Designing a nanobody against archaeal elongation factor 1-beta

The target is elongation factor 1-beta from Archaea, represented by this sequence: MGEFVALIDVVPEDIDVDFEDFVSKLKNVLPDNVVIEHYEIKPVAFGLKKARVRVRYPEEWGGTDRVEELLGQVEGIQGIEGIAFSKA

The starting nanobody, numbered sequentially rather than by an antibody scheme, is: EVQLVESGGGLVQPGRSLTLSCAASGFTSGLTNMGWYRQAPGKQRELVAAIALGEAYYADSVKGRFTISRDNAKNSIYLQMNSLRPEDTALYYCAKLRWFGSSGRISFKVLYWGQGTQVTVSS

All structures here are modeled, and the effects on binding are estimates that no experiment has tested.

What happens if the nanobody takes E55R in CDR2, with W99F and F100S in CDR3? The result is a large predicted loss against the starting design, our baseline. There, E55 makes no lasting contact, but W99 lies against target V11, Q78 and G79, hydrogen-bonds to Q78 and pairs its backbone with Q78 and I80. F100 rests on target I80. Shrinking both aromatic side chains may strip away packing, though the variant cannot be placed reliably on the target.

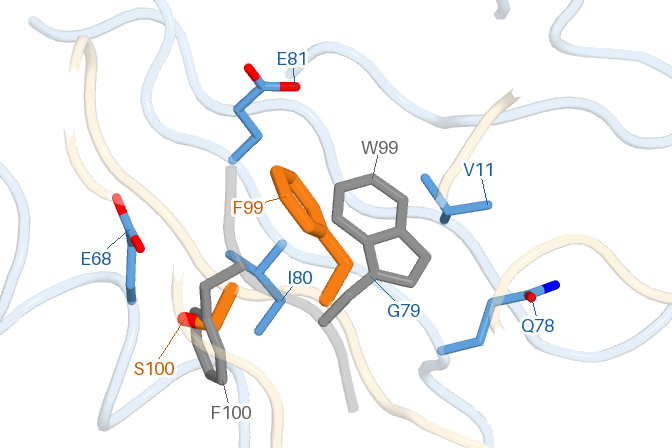
W99F and F100S near target V11, Q78 and I80, with old side chains gray, new ones orange and target residues blue. The close-ups each come from a single predicted structure, whose polar contacts are dashed; the text goes by what most predictions agree on, which may be fewer bonds.

How do L97P, G101D and R105S fare, all in CDR3? They bring a large predicted loss and an uncertain binding position. Originally L97 grazes target Q78, R105 has no stable partner, and G101 forms backbone hydrogen bonds with target I80 and G82. Proline could distort the loop, and aspartate could be repelled by target E81.

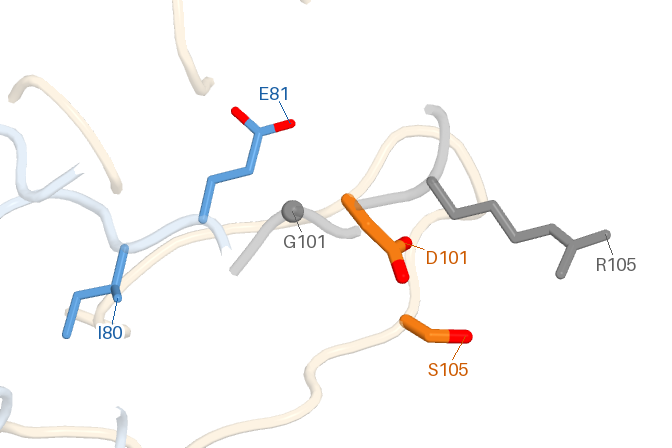
G101D and R105S overlaid on the baseline pose, with target I80 and E81.

Suppose W99F is paired with F100R? A loss is predicted, with no dependable picture of the new contacts. Phenylalanine has less surface than tryptophan to offer target V11 and Q78, and no ring NH to donate a hydrogen bond. Arginine replaces the ring on target I80 with a flexible, charged chain. Their effects cannot be separated.

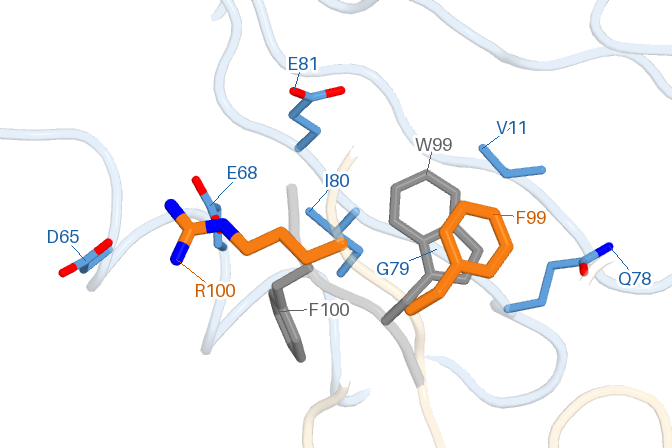
W99F and F100R among target V11, D65, E68, Q78 and I80.

What about N33Y in CDR1 with F100N? This is also a predicted loss, and the pose is unresolved. The binder's small N33 hydrogen-bonds to target Q78, including its backbone, in a space that tyrosine may not fit. Meanwhile, asparagine at 100 offers little nonpolar surface to target I80.

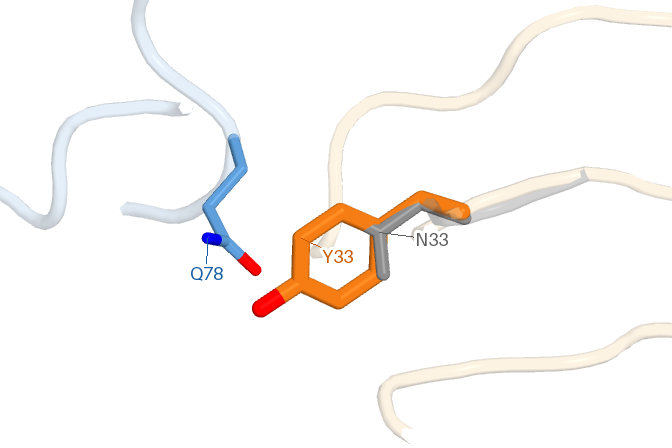
N33Y superimposed on the baseline pose beside target Q78.

Where do N33L, L97W and Y112F lead? To a large predicted loss, without a trustworthy pose. Leucine cannot make the side-chain hydrogen bonds that asparagine offers target Q78, and tryptophan may crowd a spot where L97 only brushes that residue. Y112, late in CDR3, has no regular contact to lose.

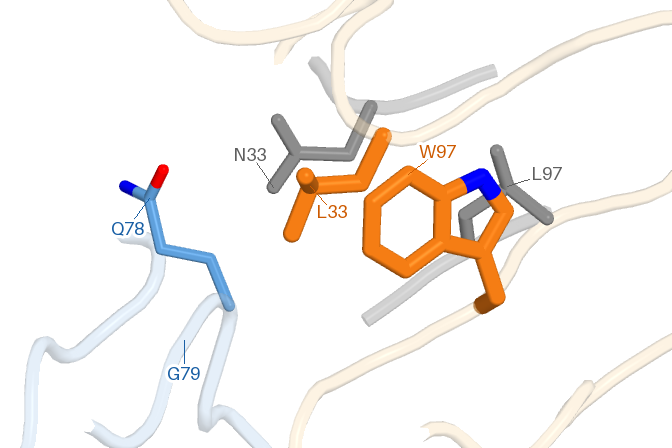
N33L and L97W laid over the baseline pose near target Q78 and G79.

What follows from R98S, F100W and S102T in CDR3? The predicted loss is large. Baseline R98 hydrogen-bonds to the backbone of target G72 and I77 and lies along those residues, Q78 and I80. Serine probably cannot span that distance. The variant, whose placement is unclear, also enlarges the ring at 100 and alters S102, which skims target E81 and G82.

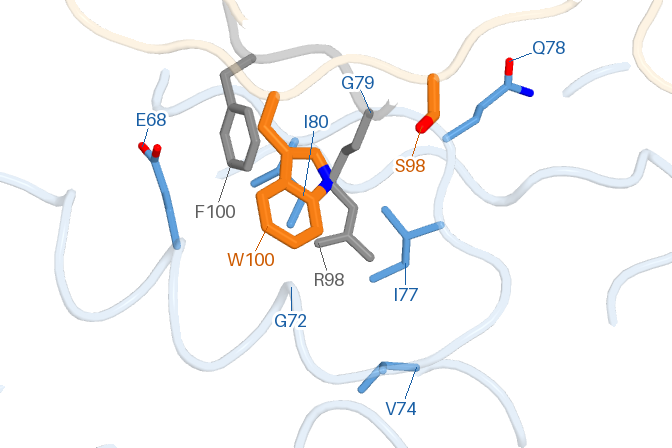
R98S and F100W with target G72, I77, Q78 and I80.

And if F100W comes with K96N and R98Y? Again there is a large predicted loss and no settled pose. K96, in CDR3, forms a salt bridge with target E13 that neutral asparagine cannot reproduce. Replacing R98 removes another positive charge, which may matter against this acidic target.

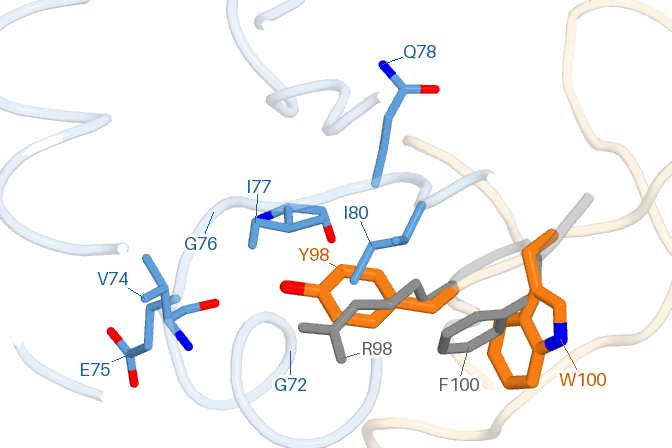
R98Y and F100W set on the baseline pose by target G72, I77, Q78 and I80.

How does the binder respond to R98E with F100R? It suffers a large predicted loss. The new contacts are uncertain, but glutamate cannot donate hydrogen bonds to the backbone of target G72 and I77 as arginine can. An arginine two positions along apparently does not compensate.

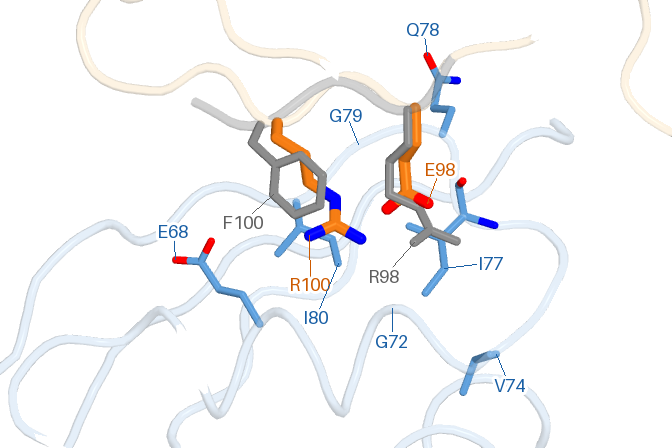
R98E and F100R overlaid on the baseline pose near target E68, G72, I77 and I80.

What would you expect from N33D, L97I and R98S? Together they give a large predicted loss and no reliable arrangement. Aspartate puts a charge where N33 bonds to target Q78, isoleucine reshapes a marginal contact with the same residue, and serine gives up the reach of R98. Removing that arginine is a recurring suspect, though it is not tested alone.

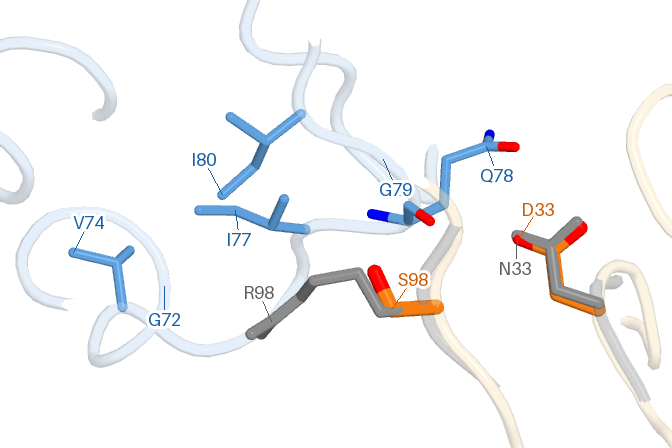
R98S and N33D placed on the baseline pose, with target G72, I77 and Q78.

What do K96R, L97Q and G101L do? Predicted binding is essentially unchanged, so the baseline stays. L101 keeps the backbone bonds to target I80 and G82 and adds packing against E81, while W99 gains contact with target I80. However, R96 only grazes target E13 in place of the salt bridge, and binder T32 and N33 each lose a hydrogen bond, to target E13 and Q78 respectively. Q97 remains marginal. The changes may cancel, and position 101 evidently has room for a side chain.

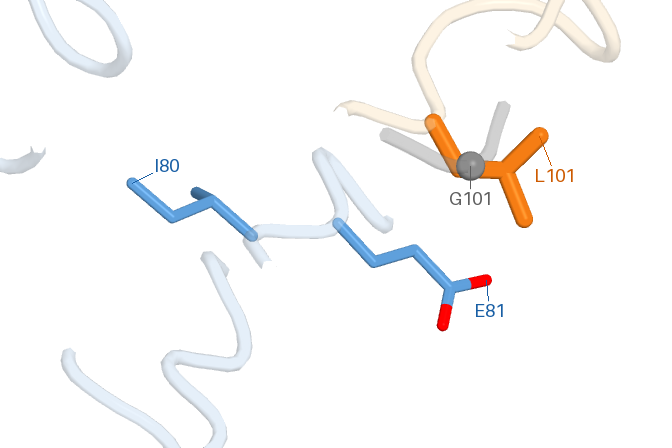
G101L beside target I80 and E81.

What if G101L comes instead with W99F and F100L? This time a large loss is predicted, and the pose is in doubt. Since L101 is accommodated in the previous variant, the likelier cause is the shrinking of the two aromatic residues that cover target V11, Q78, G79 and I80.

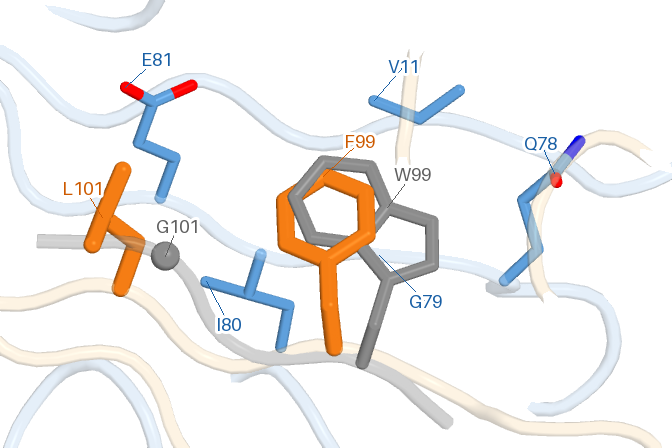
W99F and G101L near target V11, Q78, I80 and E81.

How about K96V with S102D? The pair produces a predicted loss, leaving the new contacts undetermined. Valine cannot form the salt bridge to target E13, and aspartate brings negative charge to a position bordering target E81. Either could worsen the electrostatic match.

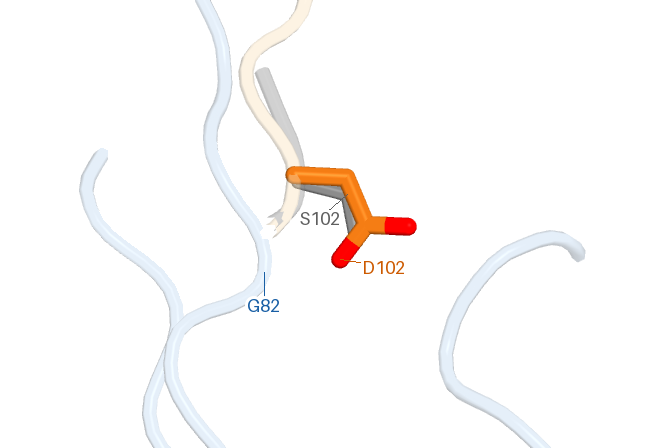
S102D next to target G82.

What comes of T28H and S29N in CDR1, together with R98W? A large predicted loss, with no clear docking position. In the baseline, T28 lightly touches target D14, while S29 packs against and hydrogen-bonds to target E13. Larger residues may disturb that edge, and a rigid tryptophan may not reach the target backbone as R98 does.

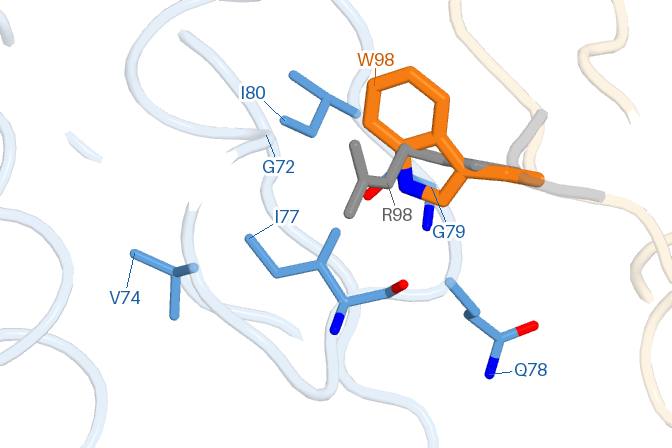
R98W with target G72, I77, Q78 and I80.

Does combining R98Y with S102P change the picture? It too ends in a large predicted loss and an ill-defined complex. Tyrosine lacks the charged, hydrogen-bonding tip that R98 presents to target G72 and I77. Proline may also constrain the backbone just after binder G101, which pairs with the target strand.

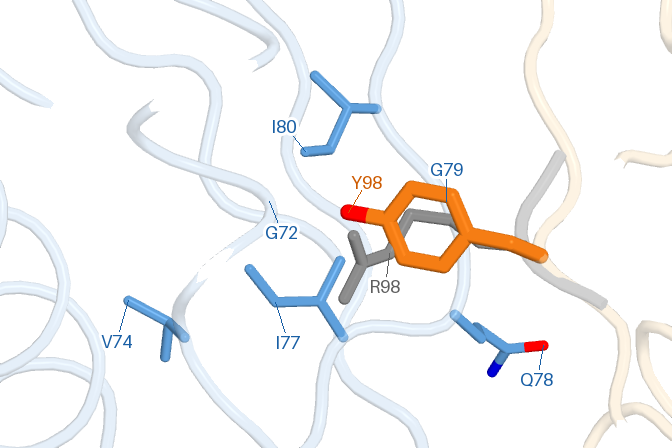
R98Y near target G72, V74, I77 and Q78.

What happens with three aromatic mutations, K96Y, W99F and G101Y? The prediction is a loss. The charge that pairs with target E13 disappears, the ring over target V11 shrinks, and a bulky ring replaces the glycine bonded to target I80 and G82. Without a credible pose, the contacts cannot say which matters most.

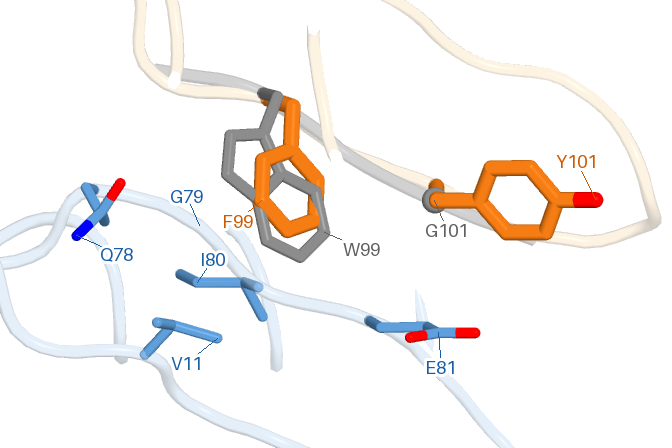
W99F and G101Y among target V11, Q78, I80 and E81.

How does T32N in CDR1 fare alongside R98W? The variant shows a large predicted loss and cannot be positioned with confidence. Asparagine might not preserve the hydrogen bond from T32 to target E13, but the earlier losses point more toward the removal of R98 from its site by target G72 and I77.

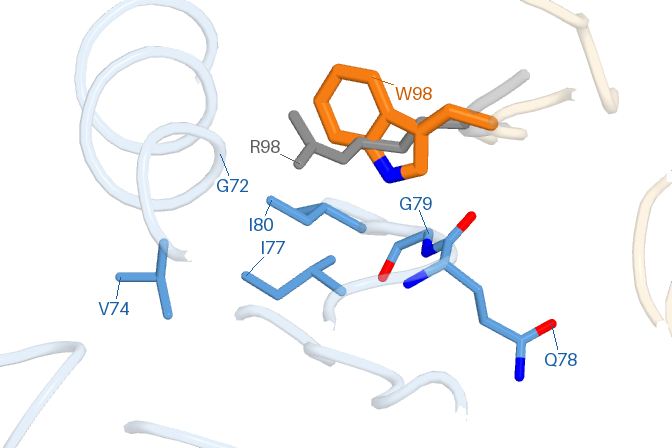
R98W beside target G72, V74, I77 and Q78.

What about A52V in CDR2 with G101I? This is a predicted gain, and both mutations enter the baseline. I101 retains the backbone bonds to target I80 and G82 and now packs against E81. Binder W99 adds contact with target I80, while N33 loses its bond to the backbone of target Q78. Isoleucine favors extended strands and can cover the nonpolar stem of a glutamate, which plausibly helps here. Position 52 has no persistent contact before or after, but an indirect contribution from valine cannot be excluded.

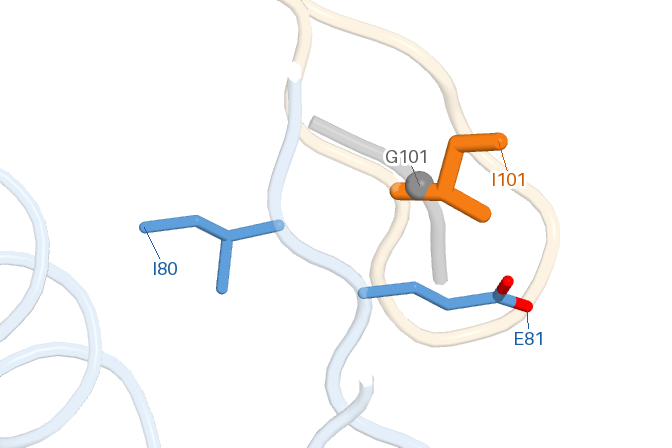
G101I alongside target I80 and E81.

On this new baseline, what do T32S and R98Y do? They cause a large predicted loss, with the binding geometry left uncertain. Here R98 hydrogen-bonds to the backbone of target G72, V74 and I77 and rests against G72, I77 and Q78. Serine keeps a hydroxyl like the one T32 offers target E13, so the tyrosine seems the more disruptive change.

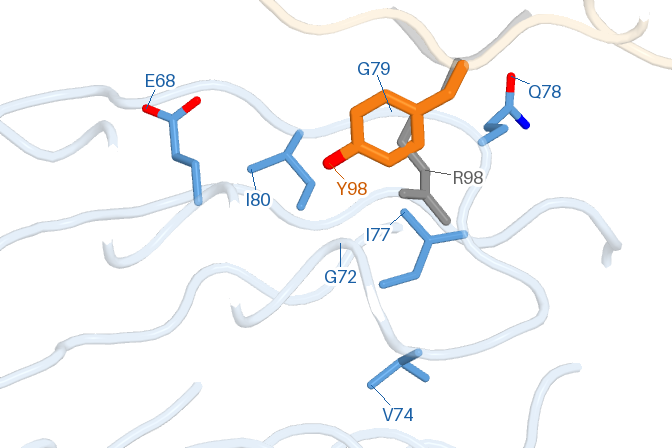
R98Y with target G72, V74, I77 and Q78.

And what of T32Y and F100R, with L111D late in CDR3? A gain is predicted, and all three are carried forward. Y32 trades the hydrogen bond to target E13 for packing against target F46 and L48, a nonpolar patch suited to a ring. Where F100 lay against target E68 and I80, R100 forms salt bridges with D65 and E68 on the target helix and hydrogen-bonds to the backbone of D65. Position 111 still has no consistent contact. Binder R98 loses its backbone bonds to target G72 and I77 and its packing on G72, so the new interactions appear to outweigh that cost, although no single mutation can take the credit.

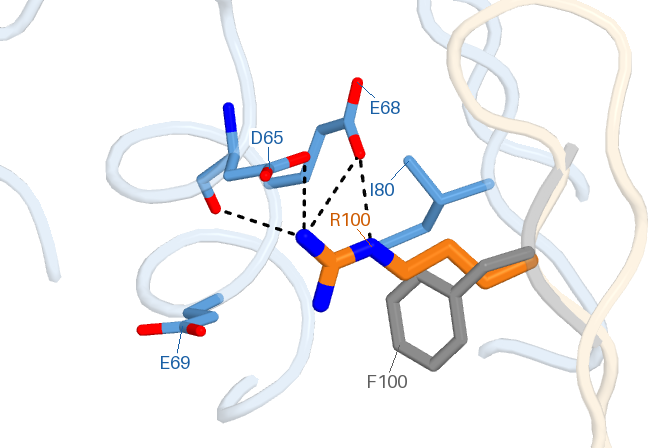
F100R near target D65, E68, E69 and I80.

This variant is the best design overall, with a confidently modeled interface and a large predicted gain over the start. It carries T32Y, A52V, F100R, G101I and L111D: EVQLVESGGGLVQPGRSLTLSCAASGFTSGLYNMGWYRQAPGKQRELVAAIVLGEAYYADSVKGRFTISRDNAKNSIYLQMNSLRPEDTALYYCAKLRWRISSGRISFKVDYWGQGTQVTVSS

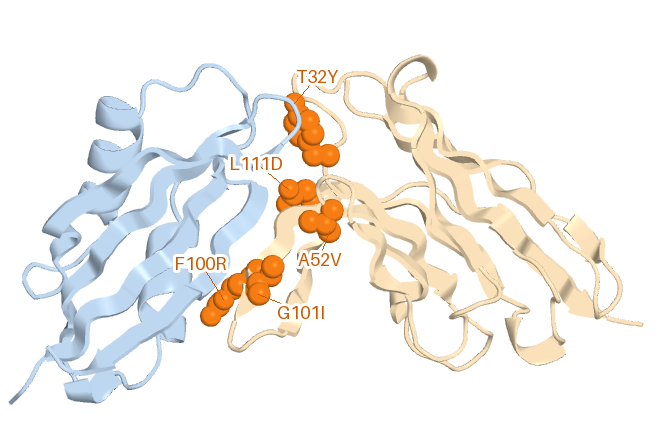
The final complex, with the target pale blue, the binder pale orange and the side chains that differ from the start as orange spheres.

So what does this target want from a binder? The predictions favor a CDR3 that pairs its backbone with the target strand at Q78, I80 and G82, through binder positions 99 and 101. They favor tryptophan at 99, covering target V11 and Q78 through I80, and an aliphatic side chain such as isoleucine at 101, against target E81. Next to this core, the best design meets the acidic target residues D65 and E68 with arginine at 100, and binder S102 adds a hydrogen bond to D65.

Elsewhere, the favored arrangement puts an aromatic ring at binder position 32 against target F46 and L48. Small polar residues at 29 and 33 hydrogen-bond to target E13 and Q78 respectively, and lysine at 96 pairs with target E13. The contacts establish no role for binder V52 or D111.

The predictions argue against replacing binder R98, shrinking W99 to phenylalanine or changing N33, and more tentatively against prolines in CDR3 or acidic residues near target E81. Every replacement of R98 accompanies a large predicted loss, although in the final design it only packs against target Q78, so its hydrogen bonds do not fully explain the pattern. All these preferences are inferred from combined mutations, and context matters: F100R appears in predicted losses when R98 or W99 is also replaced, and in a predicted gain when both are kept.